User: The target is a cupin domain-containing protein from Balneolaceae: MAKKEGQFFTKEKTKVETLERGIHHWFSRPDITESDDLIVVKVDLEPGGGHPFHIHPTMDEVIYIISGQAEQWLEKDVKNLGPGEAVYIPKKMVHATFNSGKEALSFLAILSPAADLEGSMVYVDKEEPWKSLKKSAN

The starting binder is a nanobody: QVKLEESGGGLVQAGGSLRLSCAASGSLSNFLFVGWFRQAPGKEREFVADILIIKDITYYADSVKGRFTIYRDNYKNTVYLQMNSLKPEDTAVYYCNAIDRETFEEYWGQGTQVTVSS

Predicted starting complex, target first:
């Protein structure tokens, strides 16, 4: 069996995707590292940005805060997480991460096992009860 | 209180088919996920298939893809598992499982035995 090769992810080699809700820097994904075990992505969110309420149907997740402050939801519970703090999110658990502060938020998201990226994130933020759960600032 | 009642298990020859039913005591719209797990003697309970109700998206374990189909009847508040091309390895107690959409509480049925003879 051929040994998998390690990879360095310098700024020049890191796959970066700009999405509606943030910037993703990919460090592990099946099409990048050929790993069946790990998805690893750094997420940068501007003030007011976020990952609205969603589910990973088949993957567990850990989010580790690198910088800034995250408004982190687990189902109906919410907590503010700062640098060095983290959250464990089991598969099928509805969750959300928002940057409700005035500074940029950066966090590392680690998901396992690596699943087909199609259908790996299912948004529920437009359905009750999640549609009404987070109070918007007036 | 939510109740899940499974039916449709039984003895079937390899290559045969069975349809399991999971009747919920309330509307299926009250759930986030409804699906099936199975457990063979001496083995860990394993995922088979489920439906994310609010999006009507189905998920299958690799071992059953192409042979099993999960679907629902909202009028009857019932989720079905059509099991085709059954193998002896499919022998297990099959459990209906649901997660409440608002409380996130998990519910299990009592299980129904499926036995596939060679």

Where do they meet?

Advisor: Mostly on target loops around Ile55, Lys76, Lys92 and Val122, plus helical Pro129 and Trp130. Every structure and outcome here is predicted, not measured. Numbering is sequential along each chain. Mutated residues are the binder's, their partners are the target's, and the reference is the best design so far.

User: Round one is Phe33→Trp in CDR1 and Phe104→Lys in CDR3. Phe33 touches Ile55 and Lys92; Phe104 touches Glu75, Lys76, Val94 and Trp130. How would this fare?

Advisor: Likely worse than the reference. Trp33 trades Ile55 for Pro57 and hydrogen-bonds to the Lys92 backbone. Lys104 forms a salt bridge with Glu75 but loses the other partners, perhaps too much packing to give up.

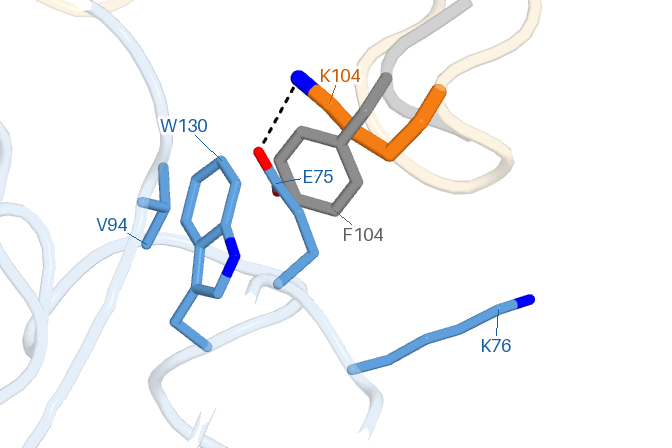
Phe104→Lys near Glu75, Lys76, Val94 and Trp130, with the old side chain gray, the new orange and the target blue. In every panel, a dashed line is a polar contact in that particular model; the description keeps to bonds found in a majority of the models.

User: Take Phe33→Gly with Asp50→Gly in CDR2, where Asp50 forms a salt bridge with Lys92. Does binding exceed, match or fall short of the reference?

Advisor: It is predicted to fall far short, with no reliable pose. Removing both side chains probably leaves Lys92 without a ring or a countercharge.

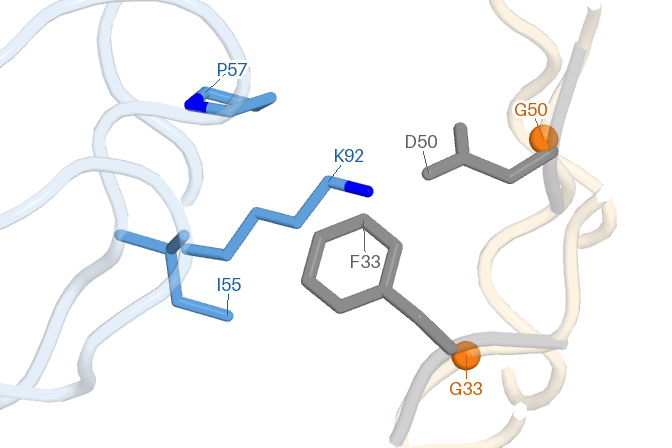
Phe33→Gly and Asp50→Gly overlaid on the earlier pose, near Ile55, Pro57 and Lys92.

User: Leu32 in CDR1 lies against Ile55 and Trp130. Does Leu32→Gln with Phe104→Trp impair binding?

Advisor: No, predicted binding improves, making this the reference. Gln32 keeps only Ile55. Trp104 keeps Glu75 and shifts onto Pro90, Lys92 and Met93. Its broader ring may suit that surface, though either mutation could be responsible.

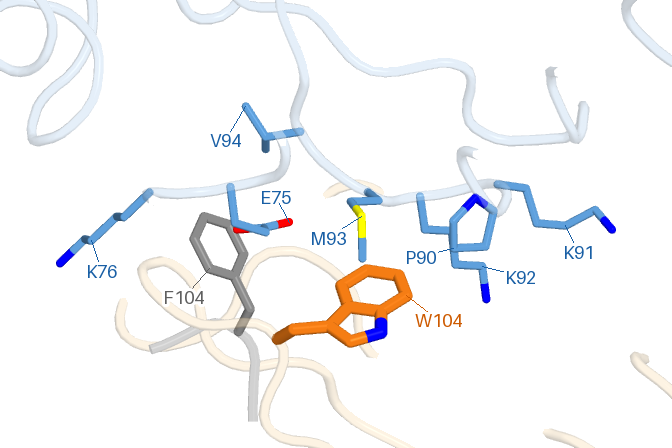
Phe104→Trp among Glu75, Pro90, Lys92 and Met93.

User: Tyr59 in CDR2 rests on Pro57, while Glu102 in CDR3 now pairs with Lys76 and touches Pro129. Should Tyr59→Asp with Glu102→Gln be kept?

Advisor: No; it seems to undermine predicted binding badly, and no dependable pose emerges. Losing the ring against proline or the charge pair could explain it.

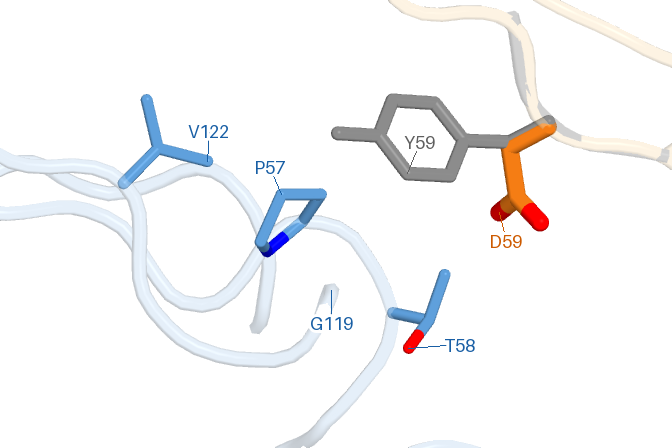
Tyr59→Asp overlaid on the earlier pose, near Pro57 and Thr58.

User: Gln32 touches Ile55, and Phe33 now touches Ile55, Pro57 and Lys92. True or false: Gln32→Leu with Phe33→His would favor binding.

Advisor: False; it is expected to disfavor binding strongly. Leu32 adds Val94 and Trp130. His33 hydrogen-bonds to the Lys92 backbone but loses Ile55 and Pro57, and binder Trp104 leaves Pro90. The smaller, more polar ring may cover too little.

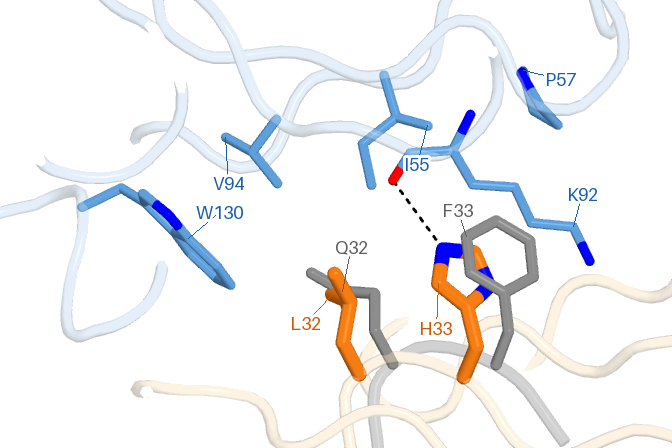
Gln32→Leu and Phe33→His near Ile55, Pro57, Lys92 and Trp130.

User: How would Gln32→Ile with Trp104→Asn fare, given Gln32 on Ile55 and Trp104 on Glu75, Pro90, Lys92 and Met93?

Advisor: Likely far worse than the reference. Ile32 adds Trp130, but Asn104 holds only Glu75. A short amide probably cannot replace the broad ring.

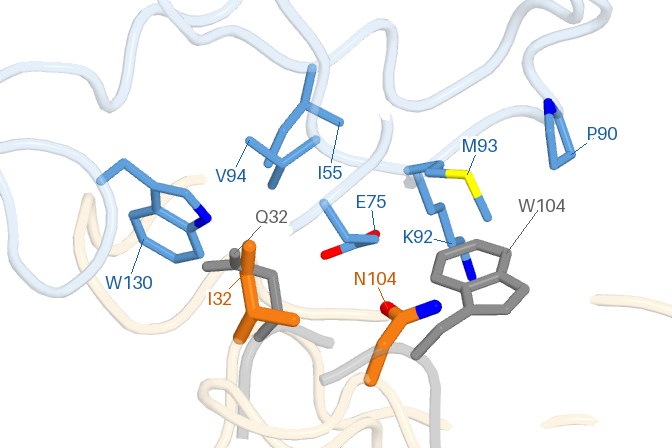
Trp104→Asn and Gln32→Ile near Ile55, Glu75, Met93 and Trp130.

User: Asp50→Asn and Tyr59→Gly alter the partners of Lys92 and Pro57. Is binding raised, retained or reduced?

Advisor: Sharply reduced in the prediction, with no trustworthy pose. Asparagine lacks the charge and glycine the ring, and either loss may matter.

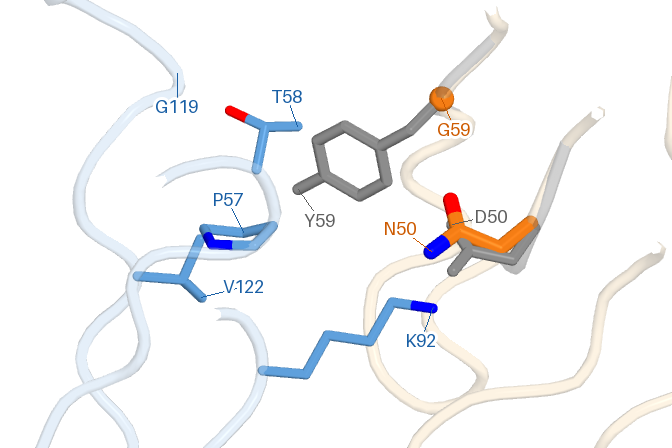
Tyr59→Gly and Asp50→Asn overlaid on the earlier pose, near Pro57 and Lys92.

User: Does Phe33→Trp alone, at the contact with Ile55, Pro57 and Lys92, impair binding?

Advisor: No, modelled binding improves, and this becomes the reference. Trp33 gives up Ile55 but keeps Pro57 and Lys92, and hydrogen-bonds to the Lys92 backbone. Indole offers both a wide face and a donor, which probably helps. That points to Lys104 as round one's liability, although the background differs.

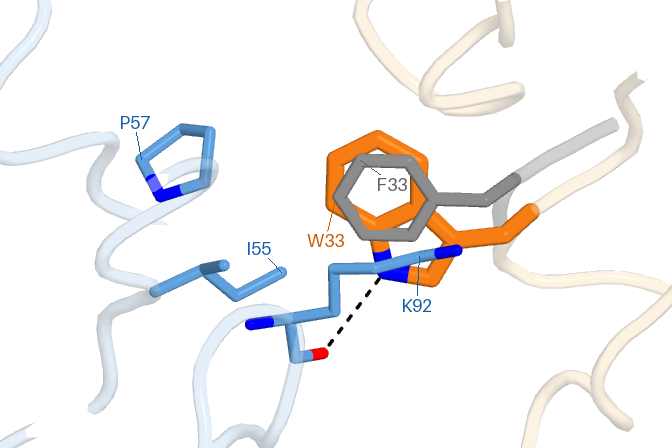
Phe33→Trp beside Ile55, Pro57 and Lys92.

User: Binder Ile57 in CDR2 touches Val122, and Trp104 still spans Glu75, Pro90, Lys92 and Met93. Should Ile57→Tyr with Trp104→Ile go forward?

Advisor: No; predicted binding drops steeply and the pose is uncertain. Isoleucine may cover too little at 104, or tyrosine may crowd Val122.

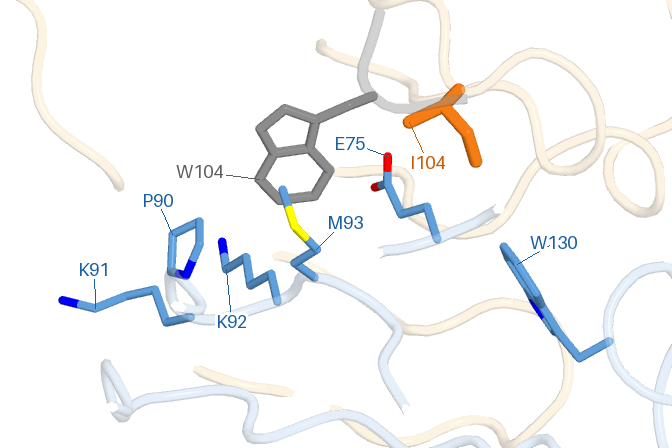
Trp104→Ile near Glu75, Pro90, Lys92 and Met93.

User: Ile54 in CDR2 touches Val124 and Glu127; Glu102 has Lys76 and Pro129. True or false: Ile54→Pro with Glu102→Gly would favor binding.

Advisor: True, as predicted, and this is the new reference. Pro54 keeps only Glu127, and Gly102 just grazes Glu75, Lys76 and Trp130. Binder Arg101, however, gains a salt bridge with Glu127 and contact with Pro129. The loops may settle better, though neither mutation is isolated. The Lys76 charge pair looks dispensable, casting suspicion on Asp59 in round four.

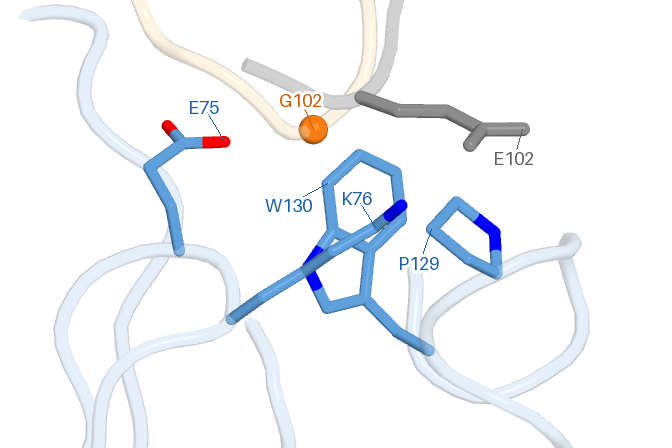
Glu102→Gly near Glu75, Lys76, Pro129 and Trp130.

User: How would Trp104→Arg fare on the patch of Glu75, Pro90, Lys92 and Met93?

Advisor: Likely much worse than the reference. Arg104 keeps Glu75 and Met93 and forms a salt bridge with Asp77, but loses Pro90 and Lys92. Charge apparently cannot make up for the ring's packing.

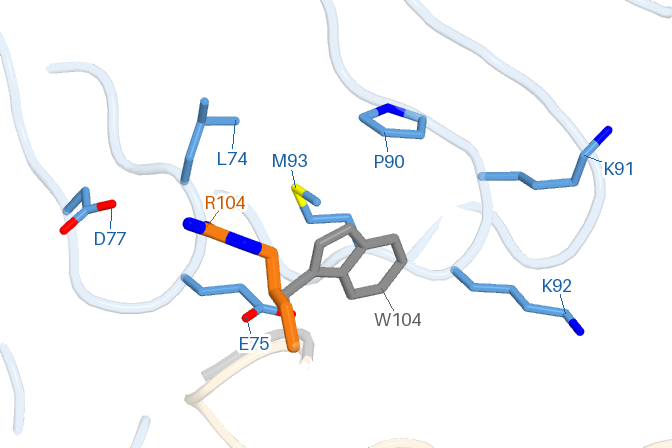
Trp104→Arg near Glu75, Asp77, Pro90 and Met93.

User: Arg101 in CDR3 pairs with Glu127 and lies on Pro129 and Trp130, while Gly102 makes only glancing contact. Does Arg101→Gly with Gly102→Lys exceed, match or trail the reference?

Advisor: Its computed binding trails far behind, without a credible pose. Glycine would forfeit the arginine's contacts, and Lys102 might be repelled by Lys76.

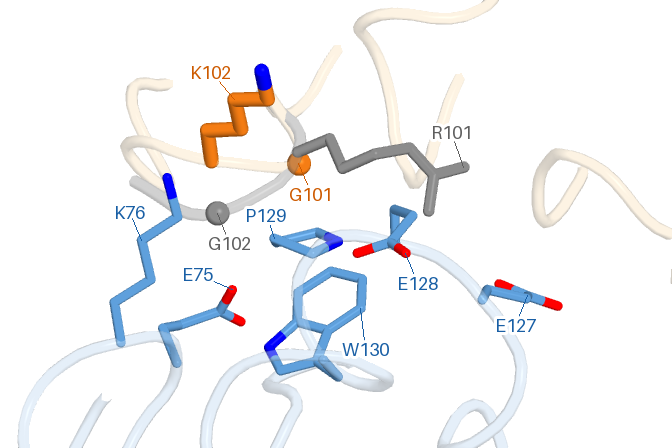
Arg101→Gly and Gly102→Lys overlaid on the earlier pose, near Lys76, Glu127, Pro129 and Trp130.

User: Binder Lys55 and Ile57 in CDR2 both touch Val122, and Lys55 pairs with Glu127. Does Lys55→Ser with Ile57→Thr impair binding?

Advisor: Yes, predicted binding is severely impaired, and the binder has no clear placement. These small polar residues probably cover Val122 poorly, and serine cannot form the salt bridge.

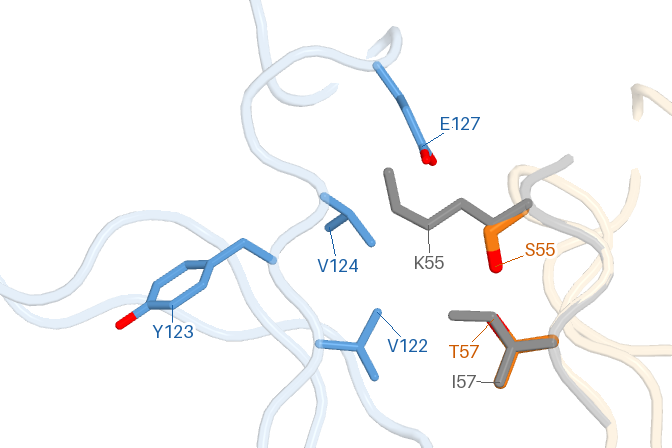
Lys55→Ser and Ile57→Thr overlaid on the earlier pose, near Val122 and Glu127.

User: Should Tyr59→Phe with Arg101→Lys be adopted? Tyr59 contacts Pro57; Arg101 contacts Glu127, Pro129 and Trp130.

Advisor: Optional; predicted binding is about the same, so the reference stays. Phe59 still meets Pro57, suggesting the hydroxyl is unnecessary. Lys101 keeps only Pro129, but new hydrogen bonds may compensate, from binder Lys55 to the Tyr123 backbone and from the Gly102 backbone to Glu75.

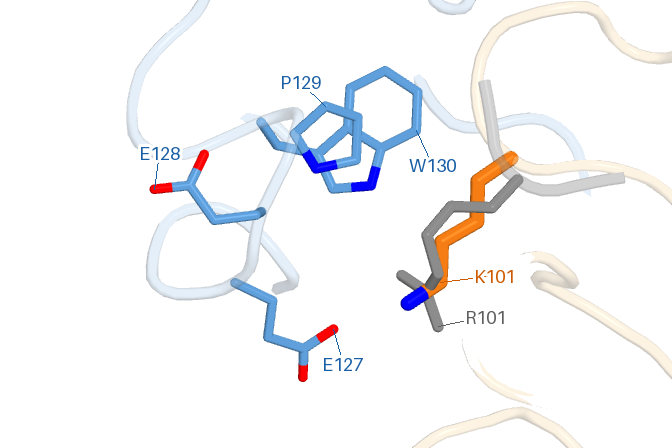
Arg101→Lys near Glu127, Pro129 and Trp130.

User: Asp50 pairs with Lys92, and Gly102 brushes Glu75, Lys76 and Trp130. True or false: Asp50→His with Gly102→Asp would favor binding.

Advisor: False; modelled binding is far weaker, with no settled pose. Histidine presumably loses the salt bridge, and Asp102 could sit poorly beside Glu75.

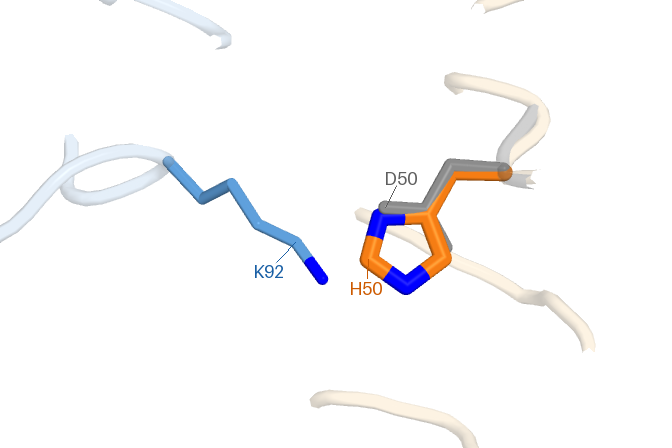
Asp50→His overlaid on the earlier pose, beside Lys92.

User: Trp33 now touches Ile55, Pro57 and Lys92, with its hydrogen bond to the Lys92 backbone. How would Trp33→Phe fare?

Advisor: Likely far worse than the reference. Phe33 keeps Ile55 and Lys92 but loses Pro57 and the hydrogen bond. Since His33 made that bond in a design that fared poorly, size and donor probably both count.

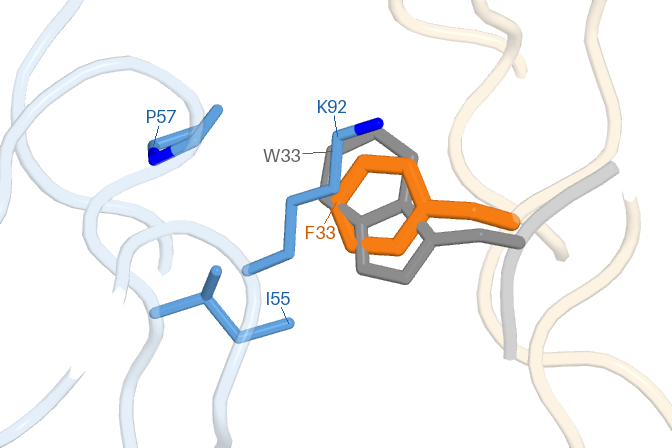
Trp33→Phe beside Ile55, Pro57 and Lys92.

User: With Trp104→Leu, again at Glu75, Pro90, Lys92 and Met93, does binding rise, hold or fall?

Advisor: It is predicted to fall a long way, and no convincing pose results. Hydrophobicity alone seems insufficient here without a broad, flat ring.

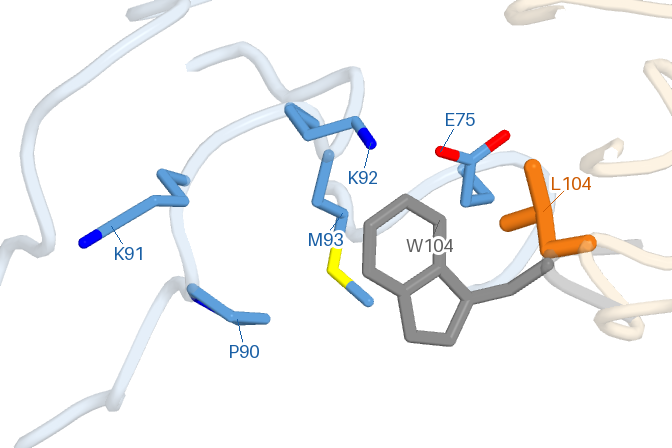
Trp104→Leu overlaid on the earlier pose, near Glu75, Pro90, Lys92 and Met93.

User: Which design is best overall?

Advisor: The one from round ten, carrying Leu32→Gln, Phe33→Trp, Ile54→Pro, Glu102→Gly and Phe104→Trp. It has a confidently modelled interface and is predicted to bind far better than the start.

Its sequence is: QVKLEESGGGLVQAGGSLRLSCAASGSLSNFQWVGWFRQAPGKEREFVADILIPKDITYYADSVKGRFTIYRDNYKNTVYLQMNSLKPEDTAVYYCNAIDRGTWEEYWGQGTQVTVSS

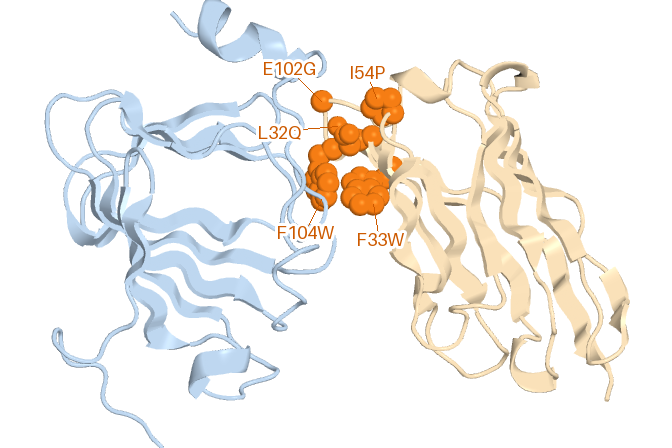
The whole final complex, target pale blue and binder pale orange, with side chains that differ from the start as orange spheres.

User: What does this target want from a binder?

Advisor: The predictions favor tryptophans at binder positions 33 and 104, both against target Lys92, and single mutations support each. Trp33 also covers Ile55 and Pro57 and bonds to the Lys92 backbone, while Trp104 spreads over Glu75, Pro90 and Met93.

Paired mutations give softer evidence for an acid at binder 50 facing Lys92, an aromatic ring at 59 on Pro57, and Lys55 and Ile57 over Val122, with the lysine reaching Glu127. Position 101 seems to suit a long basic side chain by Pro129. Gln32, Pro54 and Gly102 accompany gains but are never tested alone.

The predictions disfavor smaller rings at 33, aliphatic, small polar or basic residues at 104, and designs that remove the charge at 50 or the ring at 59. Above all, avoid trading broad aromatic packing for a salt bridge.